Engineer: The target is a DUF222 domain-containing protein from Mycolicibacterium.

Target sequence: MTGLNEVMRSIDMHRADELSLAWALADSAAAFVTADRFALVCVKIGAGELQSAITTLLDHHARFGAELPDHLAQAVQTWLRGYRGTDEEPKLCRLAARIRVAAGSDRPAPRMVARCSPVVRRAGAHRAC

Starting minibinder: ERRLLEEEIGVPLTEEEFEIVRRYFYRYFRGRPAADIEISLNAIRDIIENPEEYELDEEQVAVYREMFRVLRRLLRRIRRREAA

Predicted starting complex, target first:
Amino acid sequence: MTGLNEVMRSIDMHRADELSLAWALADSAAAFVTADRFALVCVKIGAGELQSAITTLLDHHARFGAELPDHLAQAVQTWLRGYRGTDEEPKLCRLAARIRVAAGSDRPAPRMVARCSPVVRRAGAHRAC
Amino acid sequence: ERRLLEEEIGVPLTEEEFEIVRRYFYRYFRGRPAADIEISLNAIRDIIENPEEYELDEEQVAVYREMFRVLRRLLRRIRRREAA
């Protein structure tokens, strides 16, 4: 059954892409998180808690003001598309909006585009975008 | 990949140990495996003892218990080799 096998491979490839993103974000975070925080994230990745690990790593970048390389920012945007229409989407988009992307320019790094849902804006939400 | 991990850790790995180490030491940069494993065991113990704080169900906690058991045994083997 070709269609069923491709669905199963597609599911496996999605988890593999998410695993790769988690490790790439962990490599980025290694420069600024403590050993305890890094170990916790690594054990989450090893346990298959990939959404939790990625969310934690994005929060670490946002809180420490760390910039993401452009290719990681693109990977995060692709990852976020998997949550389109879900209850988690607004929270994840607000988190991503707090993260700066290394643009390779002289100017301060821009923040990631985080508007994944129709907007009902408030003053605080504007800053989160 | 297995051979590189065994060289870094300093002991041969069982298949069970390899799967656990491969999953979370794959990108690890420290190079001191006993100390790194010990820090990880402390993190895993905190998760196992406080599953509500990490929003985990029983099945998820069971994964961490398995990781703890395997890594604790591996740490003992590493420490025994270092003492020899």

Analyst: Every structure and binding outcome here is a computational prediction, not a measurement.

Engineer: The first design makes F25L and V63A in the binder. Phe25 has no steady target contact, and Val63 rests on target Ala47. Predicted gain, loss, or wash?

Analyst: A large loss, so the start remains the baseline. No reliable binding pose emerges, leaving no contacts to explain which mutation matters.

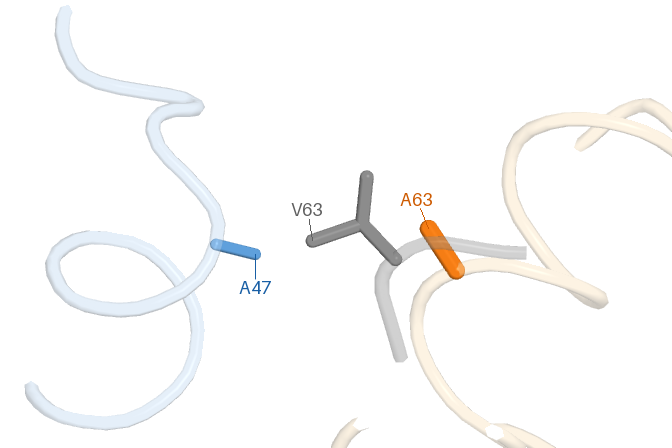
V63A beside target Ala47, with the old side chain gray, the new one orange and the target blue. In every panel, a dashed line is a polar contact in that particular model; only those that persist from model to model count as bonds in the text.

Engineer: Binder Tyr24 lies against target Cys42, while binder Glu66 has no regular partner. True or false: Y24F with E66H would boost predicted affinity.

Analyst: True, and this becomes the baseline. Phe24 touches target Val43 as well as Cys42, and binder Tyr26 and Tyr54 pick up target Trp23 and Lys44, respectively. Dropping the hydroxyl may suit the nonpolar patch, though E66H could contribute.

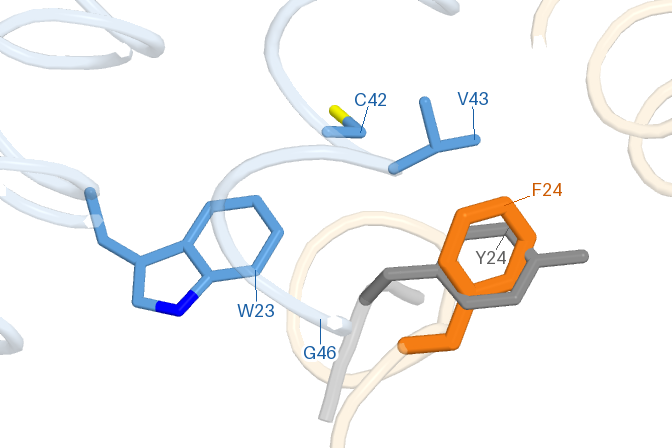
Y24F with target Trp23, Cys42, Val43 and Gly46.

Engineer: Binder Arg27 forms a salt bridge with target Asp27, and binder Ala43 touches target Leu40. Should R27E with A43L be considered a gain-of-binding variant?

Analyst: No, predicted binding falls. Glu27 puts a negative charge near target Asp27. Leu43 meets target Ala39 and Val43, while binder Ile39 and Ile47 lose packing. Repulsion and crowding are both plausible.

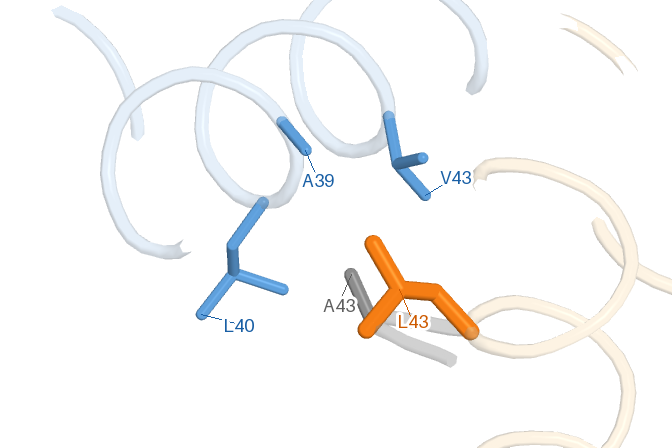
A43L with target Ala39, Leu40 and Val43.

Engineer: Quick check on R23L, R27M, S40P and M67A. Arg23 touches target Gly46, Arg27 pairs with target Asp27, Ser40 grazes target Ala39 and Val43, and Met67 covers target Gly46 and Ala47. Gain, loss, or wash?

Analyst: A large predicted loss, with no dependable pose. Methionine cannot keep the salt bridge, and proline may disrupt the binder's third helix, but the effects can't be separated.

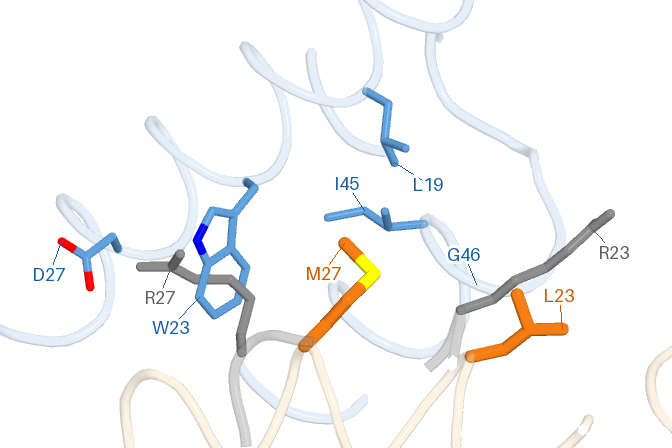
R27M and R23L with target Leu19, Trp23, Asp27, Ile45 and Gly46.

Engineer: Binder Ile39 touches target Ala39, and binder Tyr64 spans target Val43, Ala47 and Glu49. True or false: I39K with Y64I would raise affinity.

Analyst: False; predicted affinity stays about level, and the baseline stands. Lys39 has no steady partner, and Ile64 keeps only target Val43. The pose shifts, and binder Arg23 gains target Leu19, Trp23 and Gly48, perhaps compensating.

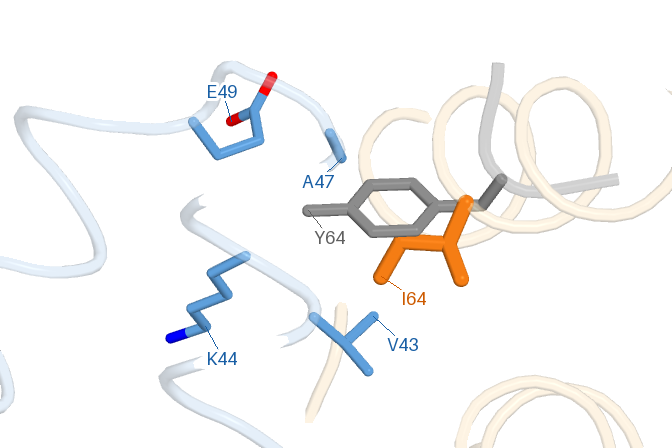
Y64I with target Val43, Lys44, Ala47 and Glu49.

Engineer: Should F24M, I39L, L56Q and Q60Y together count as a gain of binding? Phe24 sits on target Cys42 and Val43, Ile39 on target Ala39, and Leu56 and Gln60 brush target Glu49.

Analyst: No, the prediction is far worse and gives no convincing pose. Losing the binder's Phe24 ring might matter, but no mutation is isolated.

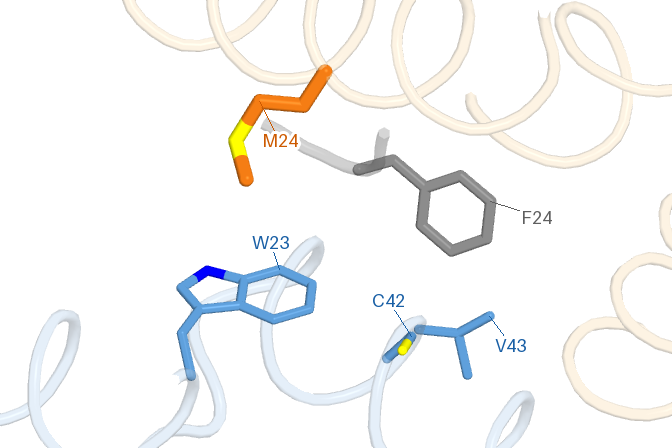
F24M laid onto the baseline pose, with target Trp23, Cys42 and Val43.

Engineer: Binder Val63 touches target Ala47, and binder Met67 touches target Gly46 and Ala47. V63A with M67F: gain, loss, or wash?

Analyst: A predicted loss. Ala63 loses steady contact, and Phe67 reaches only target Ala47. Alanine may be too short, and a rigid ring may follow this surface less well than flexible methionine.

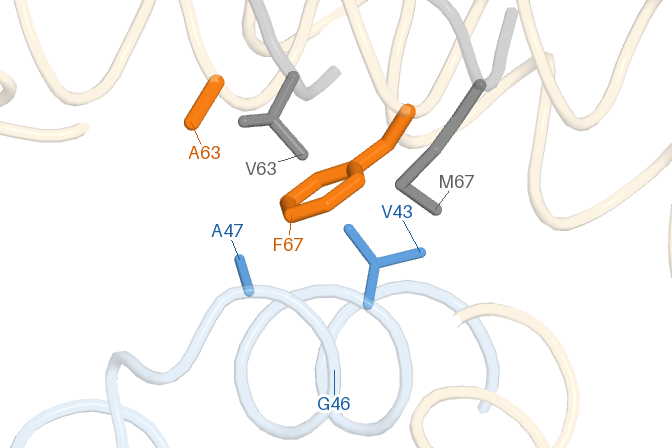
M67F and V63A with target Val43, Gly46 and Ala47.

Engineer: Binder Ala43 rests on target Leu40, and binder Gln60 skims target Glu49. True or false: A43V with Q60R would boost affinity.

Analyst: False; computed affinity is about unchanged, so neither is kept. Binder Val43 retains target Leu40, while Arg60 forms a salt bridge with target Glu49 and a hydrogen bond to the backbone of target Ala47. Packing lost at binder Tyr26, Ile39 and Ile47 may cancel the benefit.

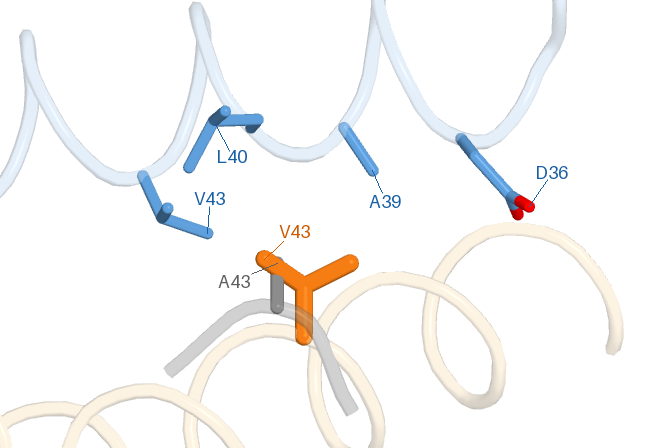
A43V with target Asp36, Ala39, Leu40 and Val43.

Engineer: Binder Phe29 has no steady target contact, and binder Ile39 touches target Ala39. Is F29L with I39L a gain-of-binding variant?

Analyst: Yes, it gains predicted binding and becomes the baseline. Leu29 stays out of contact, while Leu39 lies against target Ala35 and Asp36. Leucine's shape may fit better there, but F29L could act indirectly, and I39L also appears in an earlier large loss.

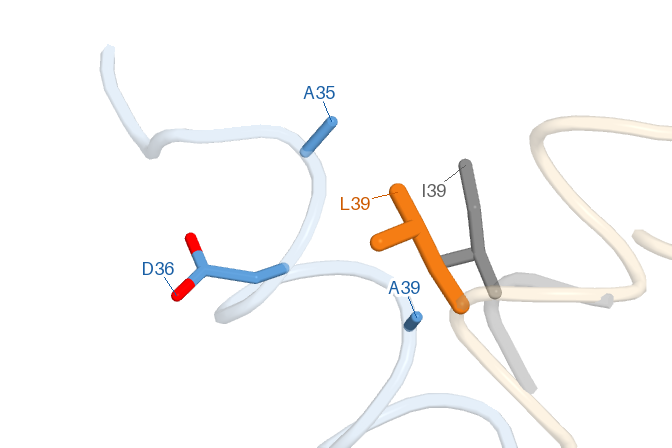
I39L with target Ala35, Asp36 and Ala39.

Engineer: Quick check on E8I, F25K, D36T and S40Y. Of these binder residues, only Ser40 meets the target, lightly, at Ala39 and Val43. Gain, loss, or wash?

Analyst: A predicted gain, and all four join the baseline. Lys25 lies along target Trp23 and forms a salt bridge with target Asp27, which also gains a hydrogen bond from binder Tyr28. Tyr40 covers target Ala39, Cys42 and Val43. Ile8 and Thr36 make no steady contact, so charge pairing and fuller packing are the likelier causes.

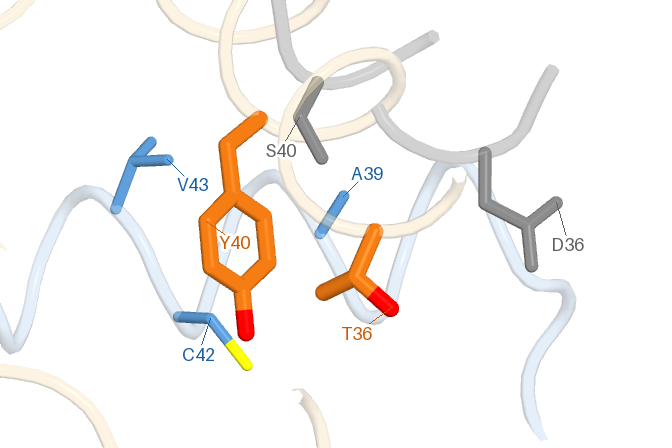
S40Y and D36T, with the old binder laid onto the new pose, beside target Ala39, Cys42 and Val43.

Engineer: True or false: I20V, Y26P, Y40L and H66Q would raise affinity. Ile20 grazes target Met8, Tyr26 has no steady partner, Tyr40 covers that same patch, and His66 touches target Leu4.

Analyst: False; modelled affinity holds about level, and the baseline stays. Leu40 keeps target Ala39 and Val43, and the other three make no lasting contact. A medium-sized nonpolar side chain may suffice at binder position 40.

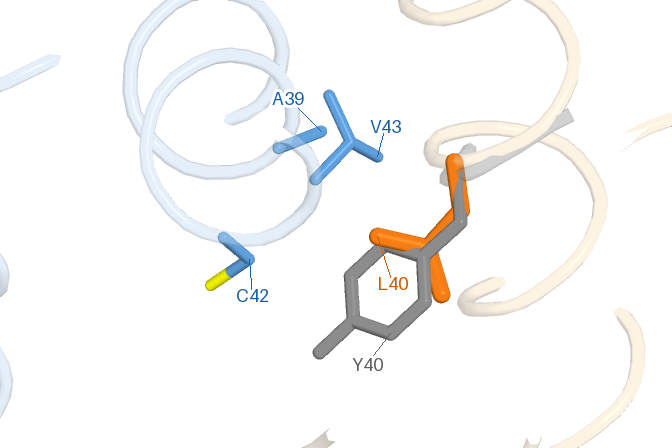
Y40L with target Ala39, Cys42 and Val43.

Engineer: Should L39I, E59M, A62I and V63M count as a gain of binding? Leu39 brushes target Ala35, Asp36 and Ala39, Glu59 target Val7, and Ala62 target Leu4. Val63 sits against target Leu4 and Ala47.

Analyst: No, predicted binding drops sharply. Met63 only skims target Gly46 and Ala47, and the other three lose contact. The pose shifts, and binder Arg23 loses its hydrogen bond to target Gly46, suggesting the combination unsettles the wider fit.

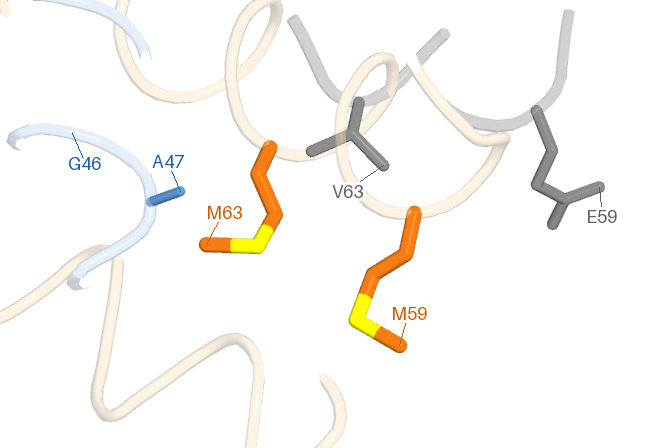
V63M and E59M, with the old binder laid onto the new pose, beside target Gly46 and Ala47.

Engineer: Next come R23Y, R27L, L56A and V63I. Arg23 hydrogen-bonds to the target backbone at Met8 and Gly46, Arg27 pairs with target Asp27, Leu56 grazes target Glu49, and Val63 touches target Leu4 and Ala47. Gain, loss, or wash?

Analyst: A predicted loss. Tyr23 has just a backbone hydrogen bond to target Trp23, Leu27 and Ala56 lose contact, and Ile63 keeps only target Ala47. Losing the arginines' polar interactions probably contributes.

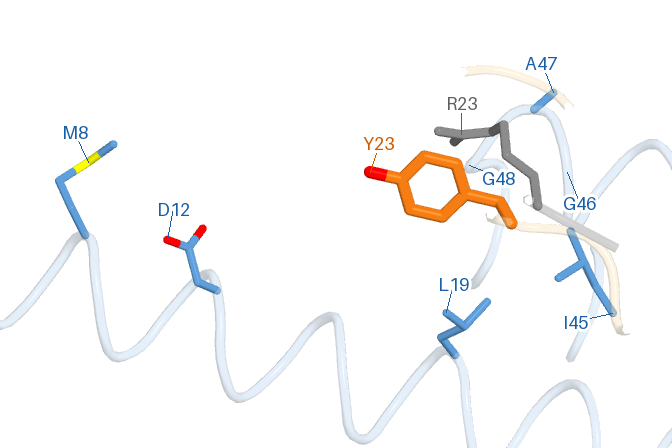
R23Y with nearby target residues, including Met8, Leu19 and Gly46.

Engineer: Binder Ala62 brushes target Leu4, and binder Val63 touches target Leu4 and Ala47. True or false: A62L with V63F would boost affinity.

Analyst: False; expected affinity is about the same, and neither carries forward. Leu62 has no steady contact, while Phe63 keeps target Ala47. Bulk alone therefore seems not to be a problem at binder position 63.

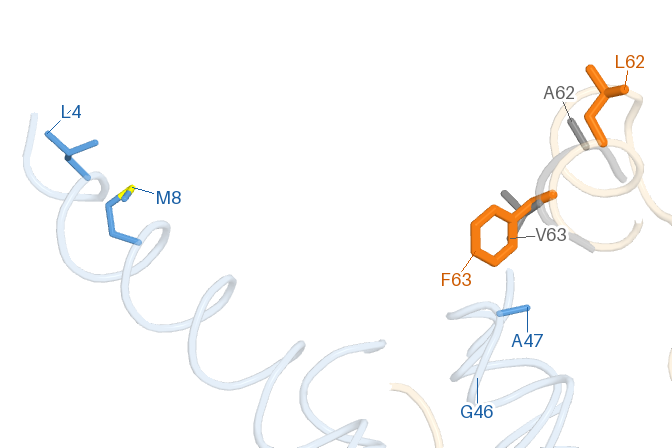
V63F and A62L with target Leu4, Met8, Gly46 and Ala47.

Engineer: Binder Lys25 engages target Trp23 and Asp27, and binder Tyr54 rests on target Leu40 and Lys44. Is K25V with Y54V a gain-of-binding variant?

Analyst: No, it loses predicted binding. Neither valine holds a target contact. Both are probably too short, and Val25 has no charge to offer target Asp27.

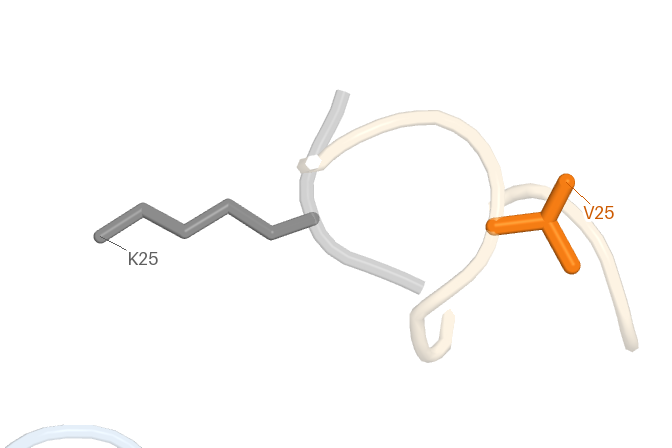
K25V, with the old binder laid onto the new pose and no target residue close enough to draw.

Engineer: Quick check on E16R, Y28F, I44S and Q60L. Glu16 has no steady partner. Tyr28 touches target Trp23 and Phe38 and hydrogen-bonds to target Asp27. Ile44 meets target Val43, and Gln60 hydrogen-bonds to target Glu49. Gain, loss, or wash?

Analyst: A large predicted loss. Phe28 and Leu60 keep their neighbours but lose the hydrogen bonds, Ser44 hardly reaches target Val43, and Arg16 stays out of contact. Binder Lys25 also loses its salt bridge. Depriving the target's carboxylates of polar partners while thinning the packing is probably costly.

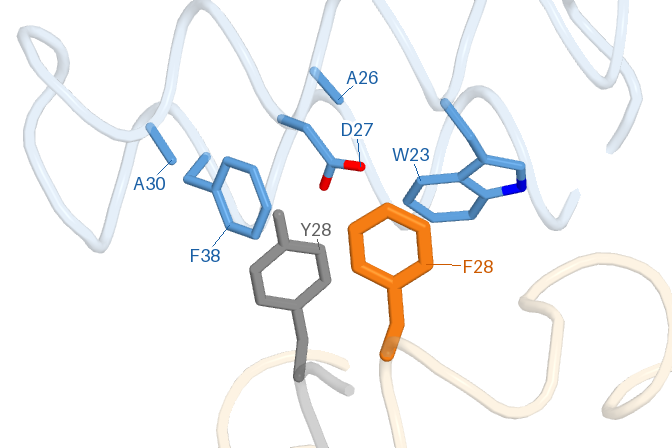
Y28F with target Trp23, Ala26, Asp27, Ala30 and Phe38.

Engineer: Binder Leu39 skims target Ala35, Asp36 and Ala39. Binder Tyr64 covers target Val43, Ala47 and Glu49, hydrogen-bonding to the last. True or false: L39Q with Y64E would raise affinity.

Analyst: False; predicted affinity falls steeply. Gln39 makes only light contact, Glu64 sits near target Glu49, and the pose shifts, with binder Gln60 losing its hydrogen bond. Since the Y64I design holds level, repulsion seems likelier than ring loss alone, though L39Q may contribute.

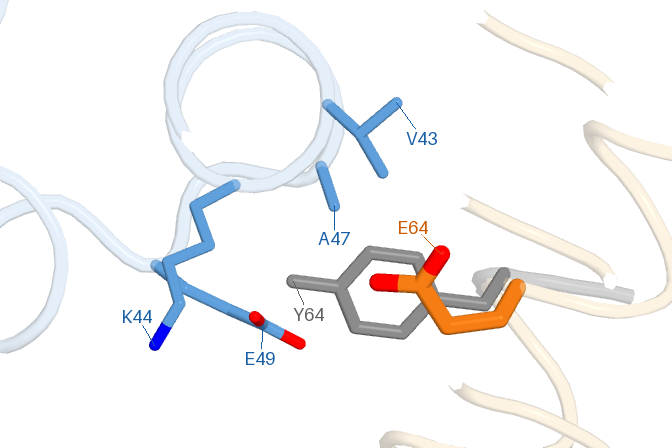
Y64E with target Val43, Lys44, Ala47 and Glu49.

Engineer: Which design is best overall?

Analyst: The one carrying E8I, Y24F, F25K, F29L, D36T, I39L, S40Y and E66H. It is predicted to bind far better than the start, with a confidently modelled interface.

Its sequence: ERRLLEEIIGVPLTEEEFEIVRRFKYRYLRGRPAATIELYLNAIRDIIENPEEYELDEEQVAVYRHMFRVLRRLLRRIRRREAA

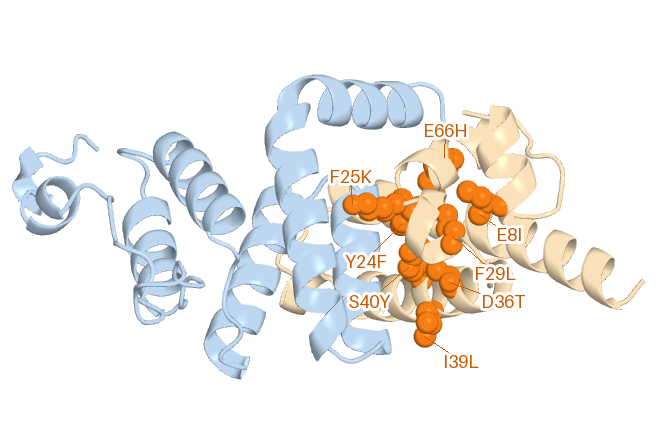
The final complex, with the target pale blue, the binder pale orange and side chains that differ from the start as orange spheres.

Engineer: What does this target want from a binder?

Analyst: Mutations come in groups here, so individual roles are inferred. The predictions favor nonpolar cover over the target helix from Ala39 to Ala47. On the binder, that means Phe24, tyrosine or leucine at 40, a small residue at 43, Ile44, Ile47, Tyr54, Val63 and flexible Met67.

They also favor polar partners around that patch: binder Lys25, Arg27 and Tyr28 for target Asp27, binder Gln60 and Tyr64 for target Glu49, and binder Arg23 for the target backbone at Met8 and Gly46. They disfavor negative charges facing those two acids, stripping away several polar partners at once, and shortening the side chains that cover the helix.